Engineer: The target is a DUF469 family protein from Gammaproteobacteria: MANPKMKRRLRKKLYLDDFAVLGFDFSCEIDSNSELDVDGFFDGLIQLIESRNLLIGGVGTETEFSGFITSNERYSSATDEDREALKSWFDSVKGLDNIKVEPLCDAHYGY

The starting design is an 81-residue minibinder: QEELDLKIKSEKRRKKWIFITLEDNTGEKFRAIYIKPEYYPSEDDEIGENERIVYERFEKKAEELFKKNGLSVKLLEKILQ

Predicted structure:
Amino acid sequence: MANPKMKRRLRKKLYLDDFAVLGFDFSCEIDSNSELDVDGFFDGLIQLIESRNLLIGGVGTETEFSGFITSNERYSSATDEDREALKSWFDSVKGLDNIKVEPLCDAHYGY
Amino acid sequence: QEELDLKIKSEKRRKKWIFITLEDNTGEKFRAIYIKPEYYPSEDDEIGENERIVYERFEKKAEELFKKNGLSVKLLEKILQ
Repeated sequence: MANPKMKRRLRKKLYLDDFAVLGFDFSCEIDSNSELDVDGFFDGLIQLIESRNLLIGGVGTETEFSGFITSNERYSSATDEDREALKSWFDSVKGLDNIKVEPLCDAHYGY
Repeated sequence: QEELDLKIKSEKRRKKWIFITLEDNTGEKFRAIYIKPEYYPSEDDEIGENERIVYERFEKKAEELFKKNGLSVKLLEKILQ
């Protein structure tokens, strides 16, 4: 209540307040000595993301992968439940180390 | 020249995503998941806005990773096809 109210149309255009979109970063390391099926790993990752109605973009090397996740639905946010699901899935994958799933941040104005 | 040469080793196209593996001239591999160009937002901002957000975050991560590994912005063109 402290802020002067901006017009709803402008808040919507700028993704502010009740139109804010939250997402989160993640990273992991890939043990080069593991028998990890990289194609299977990314197929499983994409399946998880799609099953939760999320979007992903990410990049990595042979030893690391990092990305950003948010909602597939306009004006919707990723949630802490989504973060927990990703963390649990990564924990179940043999060959991953140093898994980090960051706190939610503003997707437009956050880091 | 500060860049390494990159070649596409594999490319998979899924629903909204492209999954690509690149290999440099030393044999090191790079991988990316990014949103297909046809899902990039239009001028009216009504469709694909969350896709734009994810694409911009991906692009930043790719730039940082490429710089860390001695790769140039020119190589992003292969990722963005």

How does it sit?

Analyst: The binder's third strand pairs with the target backbone around Gly58 and Gly60. Its first two strands face the target helix carrying Phe42, Asp43 and Ile46, while its own helix lies across the target's sheet. Every structure and outcome here comes from prediction, with no binding measured.

Engineer: Call the best design so far the parent. Take the binder swaps Arg52 to Asp, Arg57 to Lys and Leu65 to Ala. Arg52 has no lasting partner, Arg57 hydrogen-bonds to the backbone of target Asp106, Ala107 and Gly110, and Leu65 covers target Val59 to Thr61. Do they reduce the hold?

Analyst: Yes, the predicted hold is reduced. Of those bonds, Lys57 keeps only the one to Ala107, and Ala65 just grazes Val59. Either loss could matter.

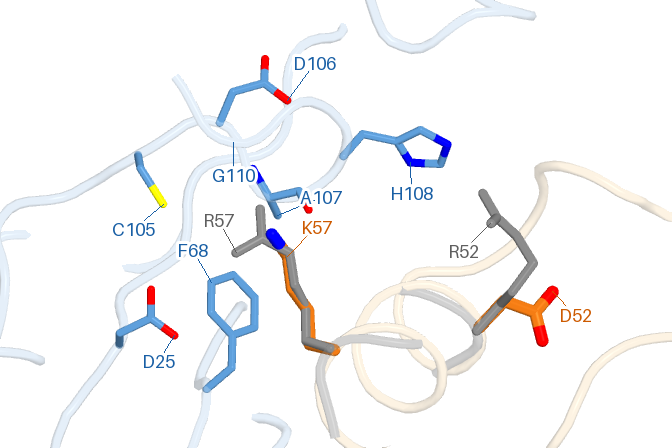
Arg57 to Lys and Arg52 to Asp near target Phe68, Asp106, Ala107 and Gly110, with old side chains gray, new ones orange and target residues blue. The close-ups each come from a single predicted structure, whose polar contacts are dashed; some don't hold up in repeat predictions, and the text doesn't count them.

Engineer: Phe30 rests on target Thr61. With Phe30 to Tyr, is binding tightened or loosened?

Analyst: Seemingly neither, as modelled. The ring still meets Thr61, and the hydroxyl finds no partner.

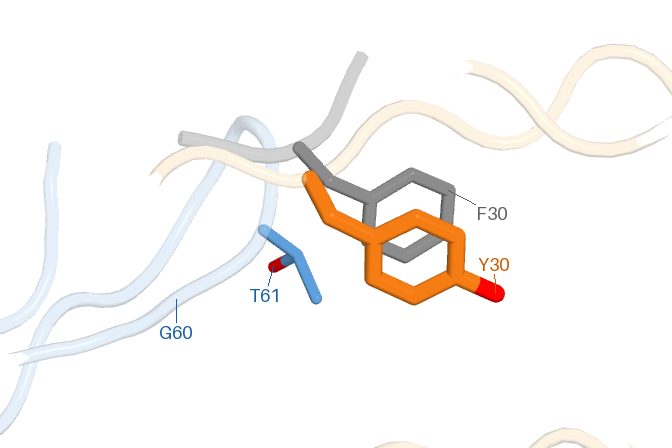
Phe30 to Tyr beside target Gly60 and Thr61.

Engineer: Lys29 pairs with target Glu62, Glu51 touches target Leu55, and Val54 touches Leu55 and Ile56. Do Lys29 to His, Glu51 to Ile and Val54 to Met strengthen or weaken binding?

Analyst: Neither; predicted binding stays about the same. His29 hydrogen-bonds to Glu62, and flexible Met54 keeps valine's partners while reaching target Phe68 to Thr70. The extra contact brings no evident gain.

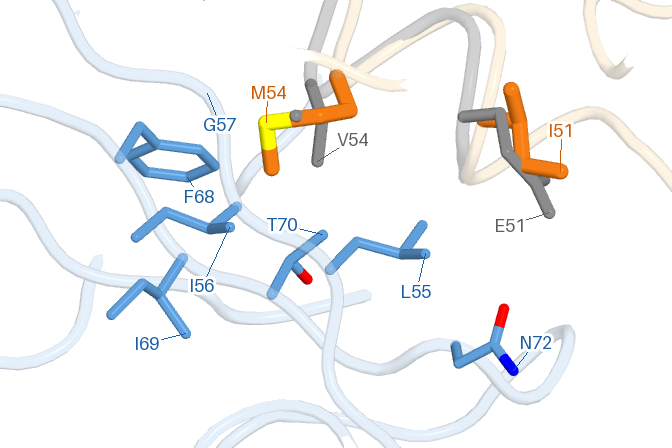
Val54 to Met and Glu51 to Ile near target Leu55, Ile56 and Phe68.

Engineer: Lys15 brushes target Glu50, and Glu46 forms a salt bridge with target Arg74. Do Lys15 to Tyr and Glu46 to Tyr enhance affinity over the parent?

Analyst: No, predicted affinity is comparable. Both tyrosines only skim those partners, so the Arg74 bridge looks dispensable.

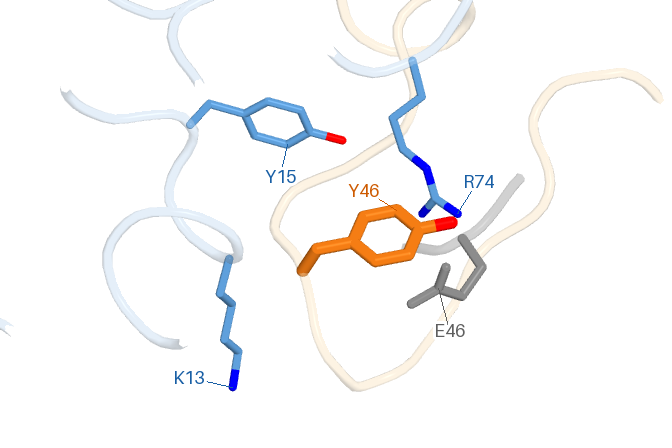
Glu46 to Tyr near target Tyr15 and Arg74, with the old binder overlaid on the new pose.

Engineer: Are Asp45 to Gln and Val54 to Tyr a downgrade? Asp45 has no regular partner, and Val54 sits on target Leu55 and Ile56.

Analyst: Yes, a large predicted downgrade. Tyr54 leaves that patch for target His108, and nearby contacts with target Tyr15, Ser71 and Arg74 break. The rigid ring may not fit where methionine can bend.

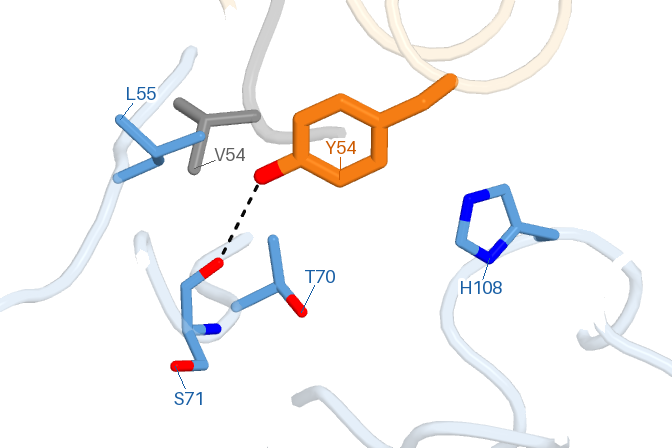
Val54 to Tyr near target Leu55 and His108, with the old binder overlaid on the new pose.

Engineer: Arg14 bridges to target Asp43. Do Arg14 to Ile and Val54 to Glu, again at the Leu55 patch, reduce the hold?

Analyst: Yes, the computed hold drops sharply. Ile14 has no stable contact, and Glu54 moves to target Tyr15. A charge probably suits the hydrophobic patch poorly, though the swaps aren't separated.

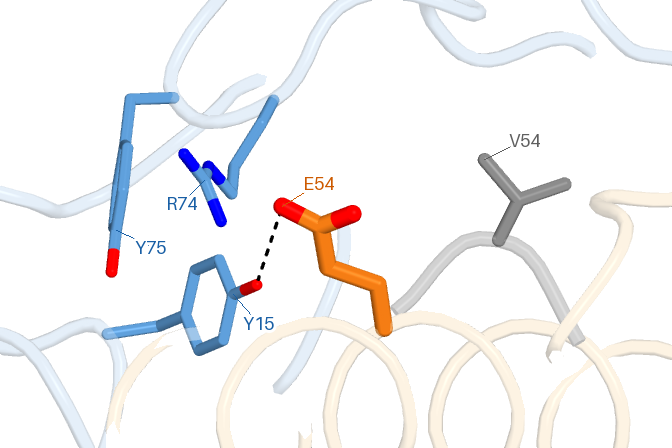
Val54 to Glu near target Tyr15 and Arg74, with the old binder overlaid on the new pose.

Engineer: Lys12 bridges to target Asp43, Lys16 hydrogen-bonds to target Asn72, and Ile33 touches target Phe42 and Phe65. Do Lys12 to Glu, Lys16 to Phe and Ile33 to Leu tighten or loosen binding?

Analyst: They loosen it, by the look of the prediction. Glu12 puts like charge beside Asp43, Phe16 loses the hydrogen bond, and Leu33 shifts to target Ile46 and Ile56. Repulsion and the lost bond are plausible causes.

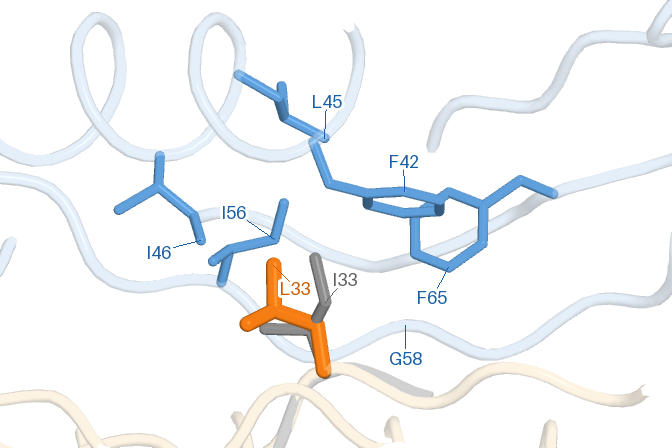
Ile33 to Leu among target Phe42, Ile46, Ile56 and Phe65.

Engineer: Phe58 lies over target Gly57 to Val59, and Ala62 touches Val59. Do Phe58 to Tyr and Ala62 to Tyr strengthen or weaken binding?

Analyst: They are predicted to weaken it. Both keep their partners, so the contacts don't explain it. A hydroxyl or extra bulk may sit badly against this flat strand.

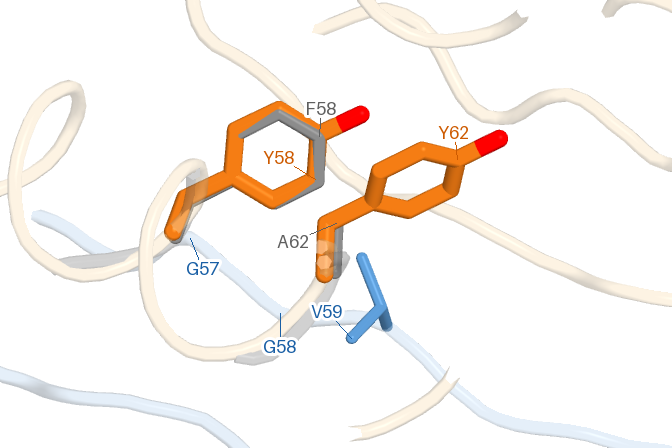
Phe58 to Tyr and Ala62 to Tyr over target Gly57, Gly58 and Val59.

Engineer: Does Lys12 to Phe, at the bridge to target Asp43, enhance affinity alongside Phe30 to Tyr on target Thr61?

Analyst: No, modelled affinity is comparable. Phe12 loses the bridge, and Tyr30 stays on Thr61. Dropping the positive charge seems easier to tolerate than reversing it.

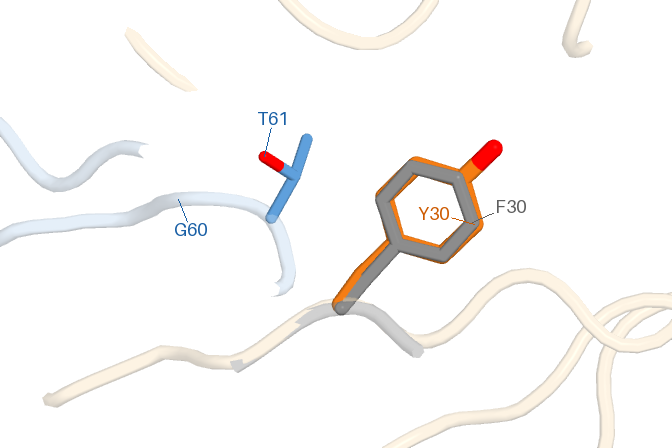
Phe30 to Tyr next to target Gly60 and Thr61.

Engineer: Arg31 touches target Val38 and Phe42, Ile33 touches Phe42 and Phe65, and Arg57 bonds to the target loop around Ala107. Are Arg31 to Tyr, Ile33 to Leu and Arg57 to His a downgrade?

Analyst: No, a predicted upgrade, and this becomes the parent. Tyr31 keeps its partners and spreads over target Gly60 to Glu62. Leu33 reaches target Ile46 and Ile56, while His57 keeps the Ala107 bond and meets target Tyr111. Fuller packing may explain it, but no single swap can take the credit.

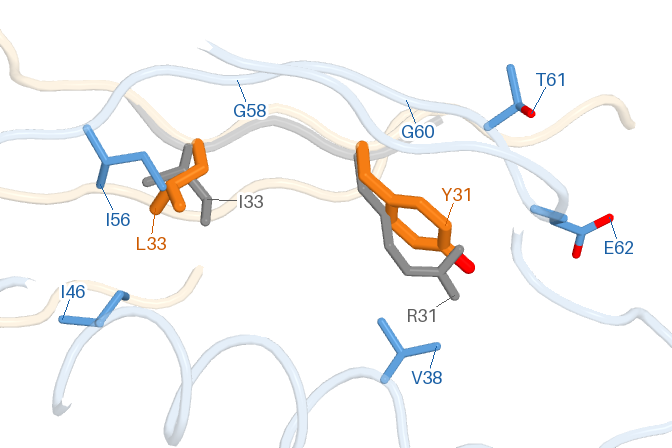
Arg31 to Tyr and Ile33 to Leu near target Val38, Ile46, Ile56 and Thr61.

Engineer: In this parent, Glu51 touches target Leu55, Phe58 covers target Gly57 and Gly58, and Ala62 meets target Val59. Do Glu51 to Gln, Phe58 to Tyr and Ala62 to Val reduce the hold?

Analyst: Yes, the predicted hold is reduced. All keep their partners, though binder Ile35 leaves Leu55. Again, a hydroxyl at 58 or bulk at 62 is suspect.

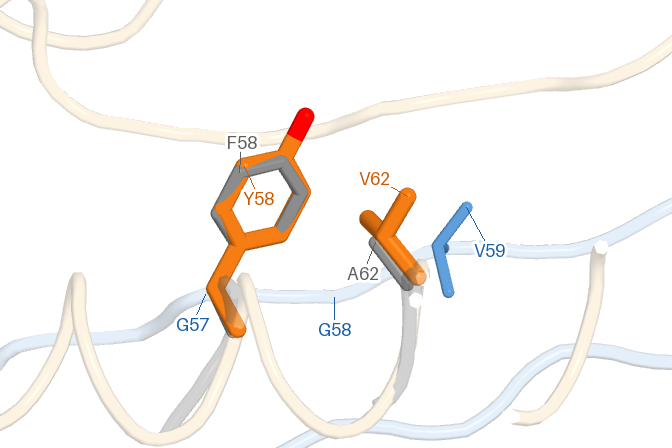
Phe58 to Tyr and Ala62 to Val against target Gly57, Gly58 and Val59.

Engineer: Arg14 now bridges to target Asp43 and Glu50, Lys29 touches target Glu62, and Lys61 bridges to target Asp25. With Arg14 to Gln, Lys29 to Arg and Lys61 to Met, is binding tightened or loosened?

Analyst: Seemingly neither, in the prediction. The bridges vanish, but Gln14 lies on target Ile46, Arg29 on Glu62, and Met61 on target Gly67 and Phe68. Packing may count for more than charge here.

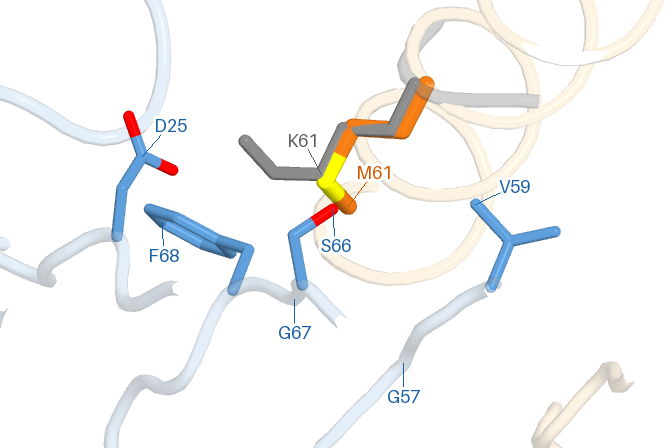
Lys61 to Met near target Asp25, Gly67 and Phe68.

Engineer: Asp45 has no fixed partner, and Leu65 covers target Val59 to Thr61. Do Asp45 to Asn and Leu65 to Tyr strengthen or weaken binding?

Analyst: They are expected to weaken it. Tyr65 adds a hydrogen bond to target Glu64, but binder Lys61 loses target Phe68 and Arg14 loses its bridge to target Glu50. Leucine may be the better size, since the alanine design also falls behind.

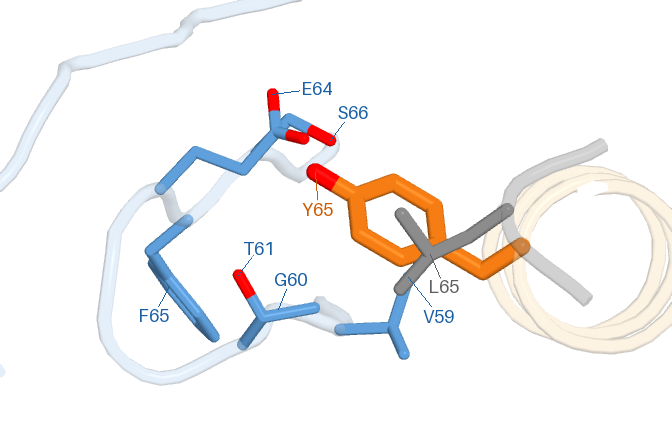
Leu65 to Tyr near target Val59, Thr61 and Glu64.

Engineer: Lys29 touches target Glu62, and Ile35 touches target Leu55. Do Lys29 to Gly and Ile35 to Met enhance affinity?

Analyst: No, computed affinity is comparable. Gly29 pairs with Glu62 through its backbone, and Met35 comes away from the target. Neither original side chain appears essential.

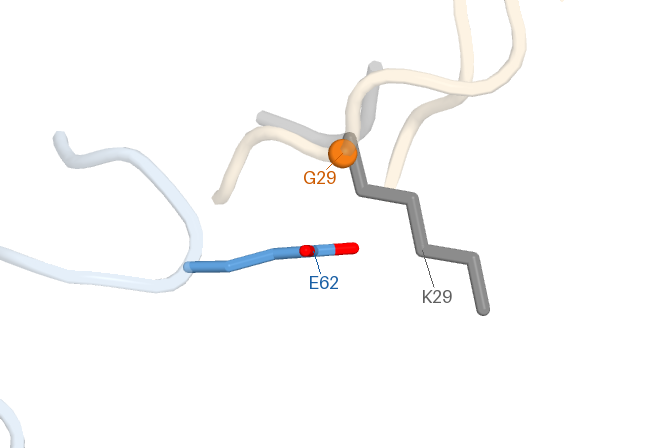
Lys29 to Gly beside target Glu62.

Engineer: Is Arg14 to Val alone a downgrade? The arginine bridges to target Asp43 and Glu50 and rests on target Ile46.

Analyst: No, a predicted upgrade, and the new parent. Val14 keeps only Ile46. A compact, strand-favoring residue may serve better than exposed salt bridges. The earlier isoleucine design's large drop may therefore owe more to Glu54.

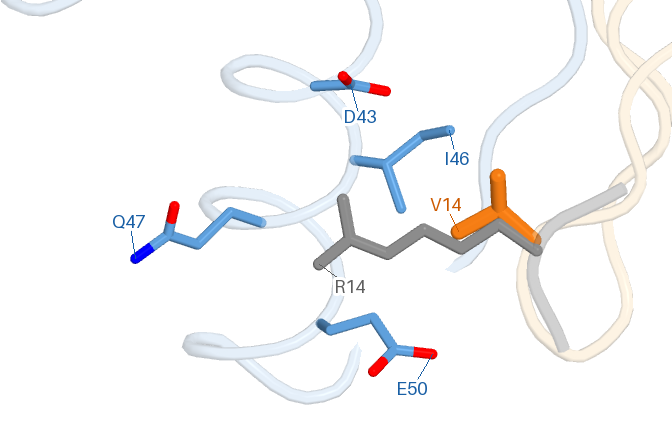
Arg14 to Val near target Asp43, Ile46 and Glu50.

Engineer: Lys16 touches target Leu55 and bonds to target Asn72, while Asn50 bonds to the backbone of target Ser71 and Glu73. Do Lys16 to His and Asn50 to Leu reduce the hold?

Analyst: Yes, the modelled hold is reduced. His16 only brushes Leu55, and Leu50 leans on Asn72 and Glu73 without bonding. This loop probably needs polar partners.

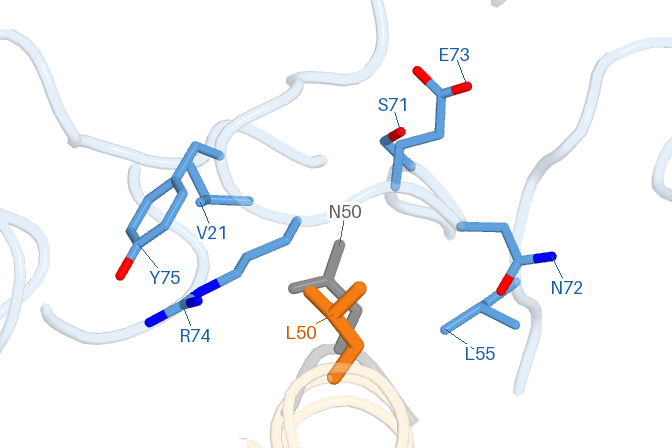
Asn50 to Leu near target Ser71, Asn72 and Glu73.

Engineer: Ile53 touches target Ala107 and His108. With Ile53 to Gln, is binding tightened or loosened?

Analyst: Seemingly neither, as computed. Gln53 keeps His108, and binder Glu49 gains a hydrogen bond to it, perhaps offsetting the lost Ala107 contact.

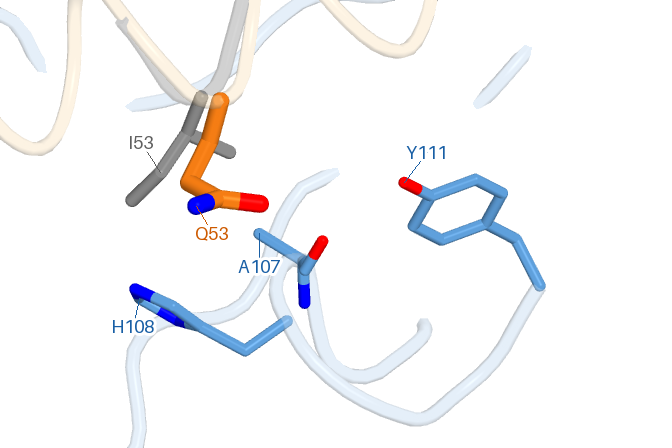
Ile53 to Gln near target Ala107 and His108.

Engineer: Lys12 bridges to target Asp43. Trp17 spans target Ile46, Ile49, Glu50, Leu55 and Ile56, bonding to the Ile56 backbone. Do Lys12 to Arg and Trp17 to Tyr strengthen or weaken binding?

Analyst: They are predicted to strengthen it, so both carry forward. Arg12 bridges to target Asp39 as well as Asp43. Tyr17 covers less, but keeps Ile46, Ile56 and the hydrogen bond. The broader charge pairing or the smaller ring could be responsible.

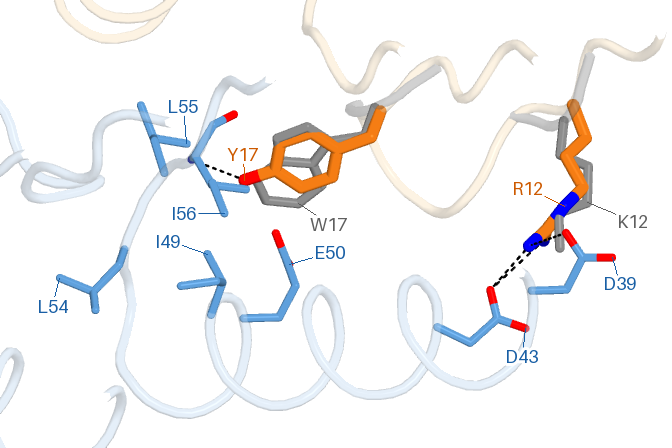
Trp17 to Tyr and Lys12 to Arg near target Asp39, Asp43 and Ile56.

Engineer: Glu51 touches target Leu55, and Lys60 now rests on target Tyr111. Do Glu51 to Ile and Lys60 to Trp enhance affinity?

Analyst: No, predicted affinity is diminished. Ile51 stays on Leu55, but binder Lys16 leaves it and Trp60 loses Tyr111. Ile51 appears in an earlier neutral design, so tryptophan is the likelier cause.

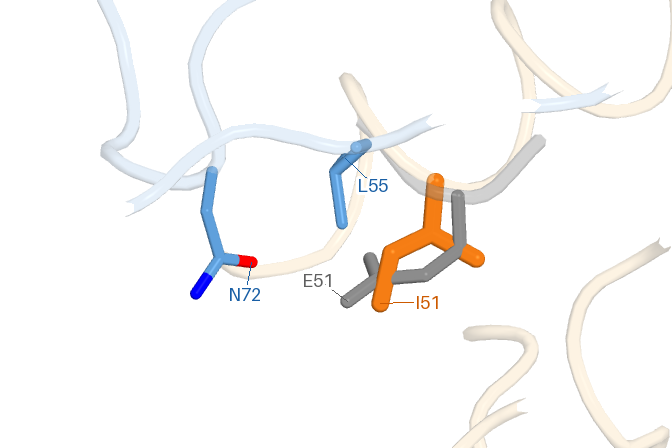
Glu51 to Ile near target Leu55 and Asn72.

Engineer: Which design is best overall?

Analyst: The one carrying Arg12, Val14, Tyr17, Tyr31, Leu33 and His57, with a confidently modelled interface and predicted binding far better than the start: QEELDLKIKSERRVKKYIFITLEDNTGEKFYALYIKPEYYPSEDDEIGENERIVYEHFEKKAEELFKKNGLSVKLLEKILQ

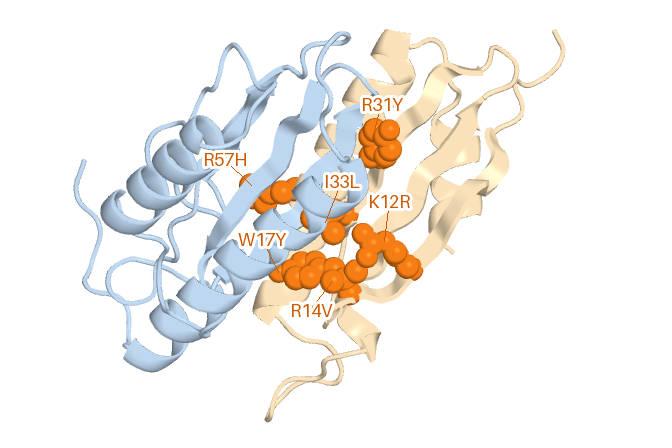
The final complex, with the target pale blue, the binder pale orange and the changed side chains as orange spheres.

Engineer: What does this target want from a binder?

Analyst: The predictions favor strand pairing with target Gly58 and Gly60, with hydrophobic cover for target Phe42, Ile46 and Ile56 from binder Val14, Tyr17, Phe19, Tyr31 and Leu33. Along the binder helix, they favor valine or methionine at 54, phenylalanine at 58, alanine at 62 and leucine at 65.

At the edges, they favor binder Arg12 facing the target's aspartates, Lys16, Asn50 and His57 hydrogen-bonding to its loops, and Lys60 against its Tyr111. Binder positions 29, 30 and 53 look tolerant, and several salt bridges seem expendable.

They argue against an acid at 12, a ring or negative charge at 54, tyrosine at 58, extra bulk at 62, and giving up the hydrogen bonds at 16 and 50. Most of these lessons come from combined swaps; only Val14 improves the prediction in isolation.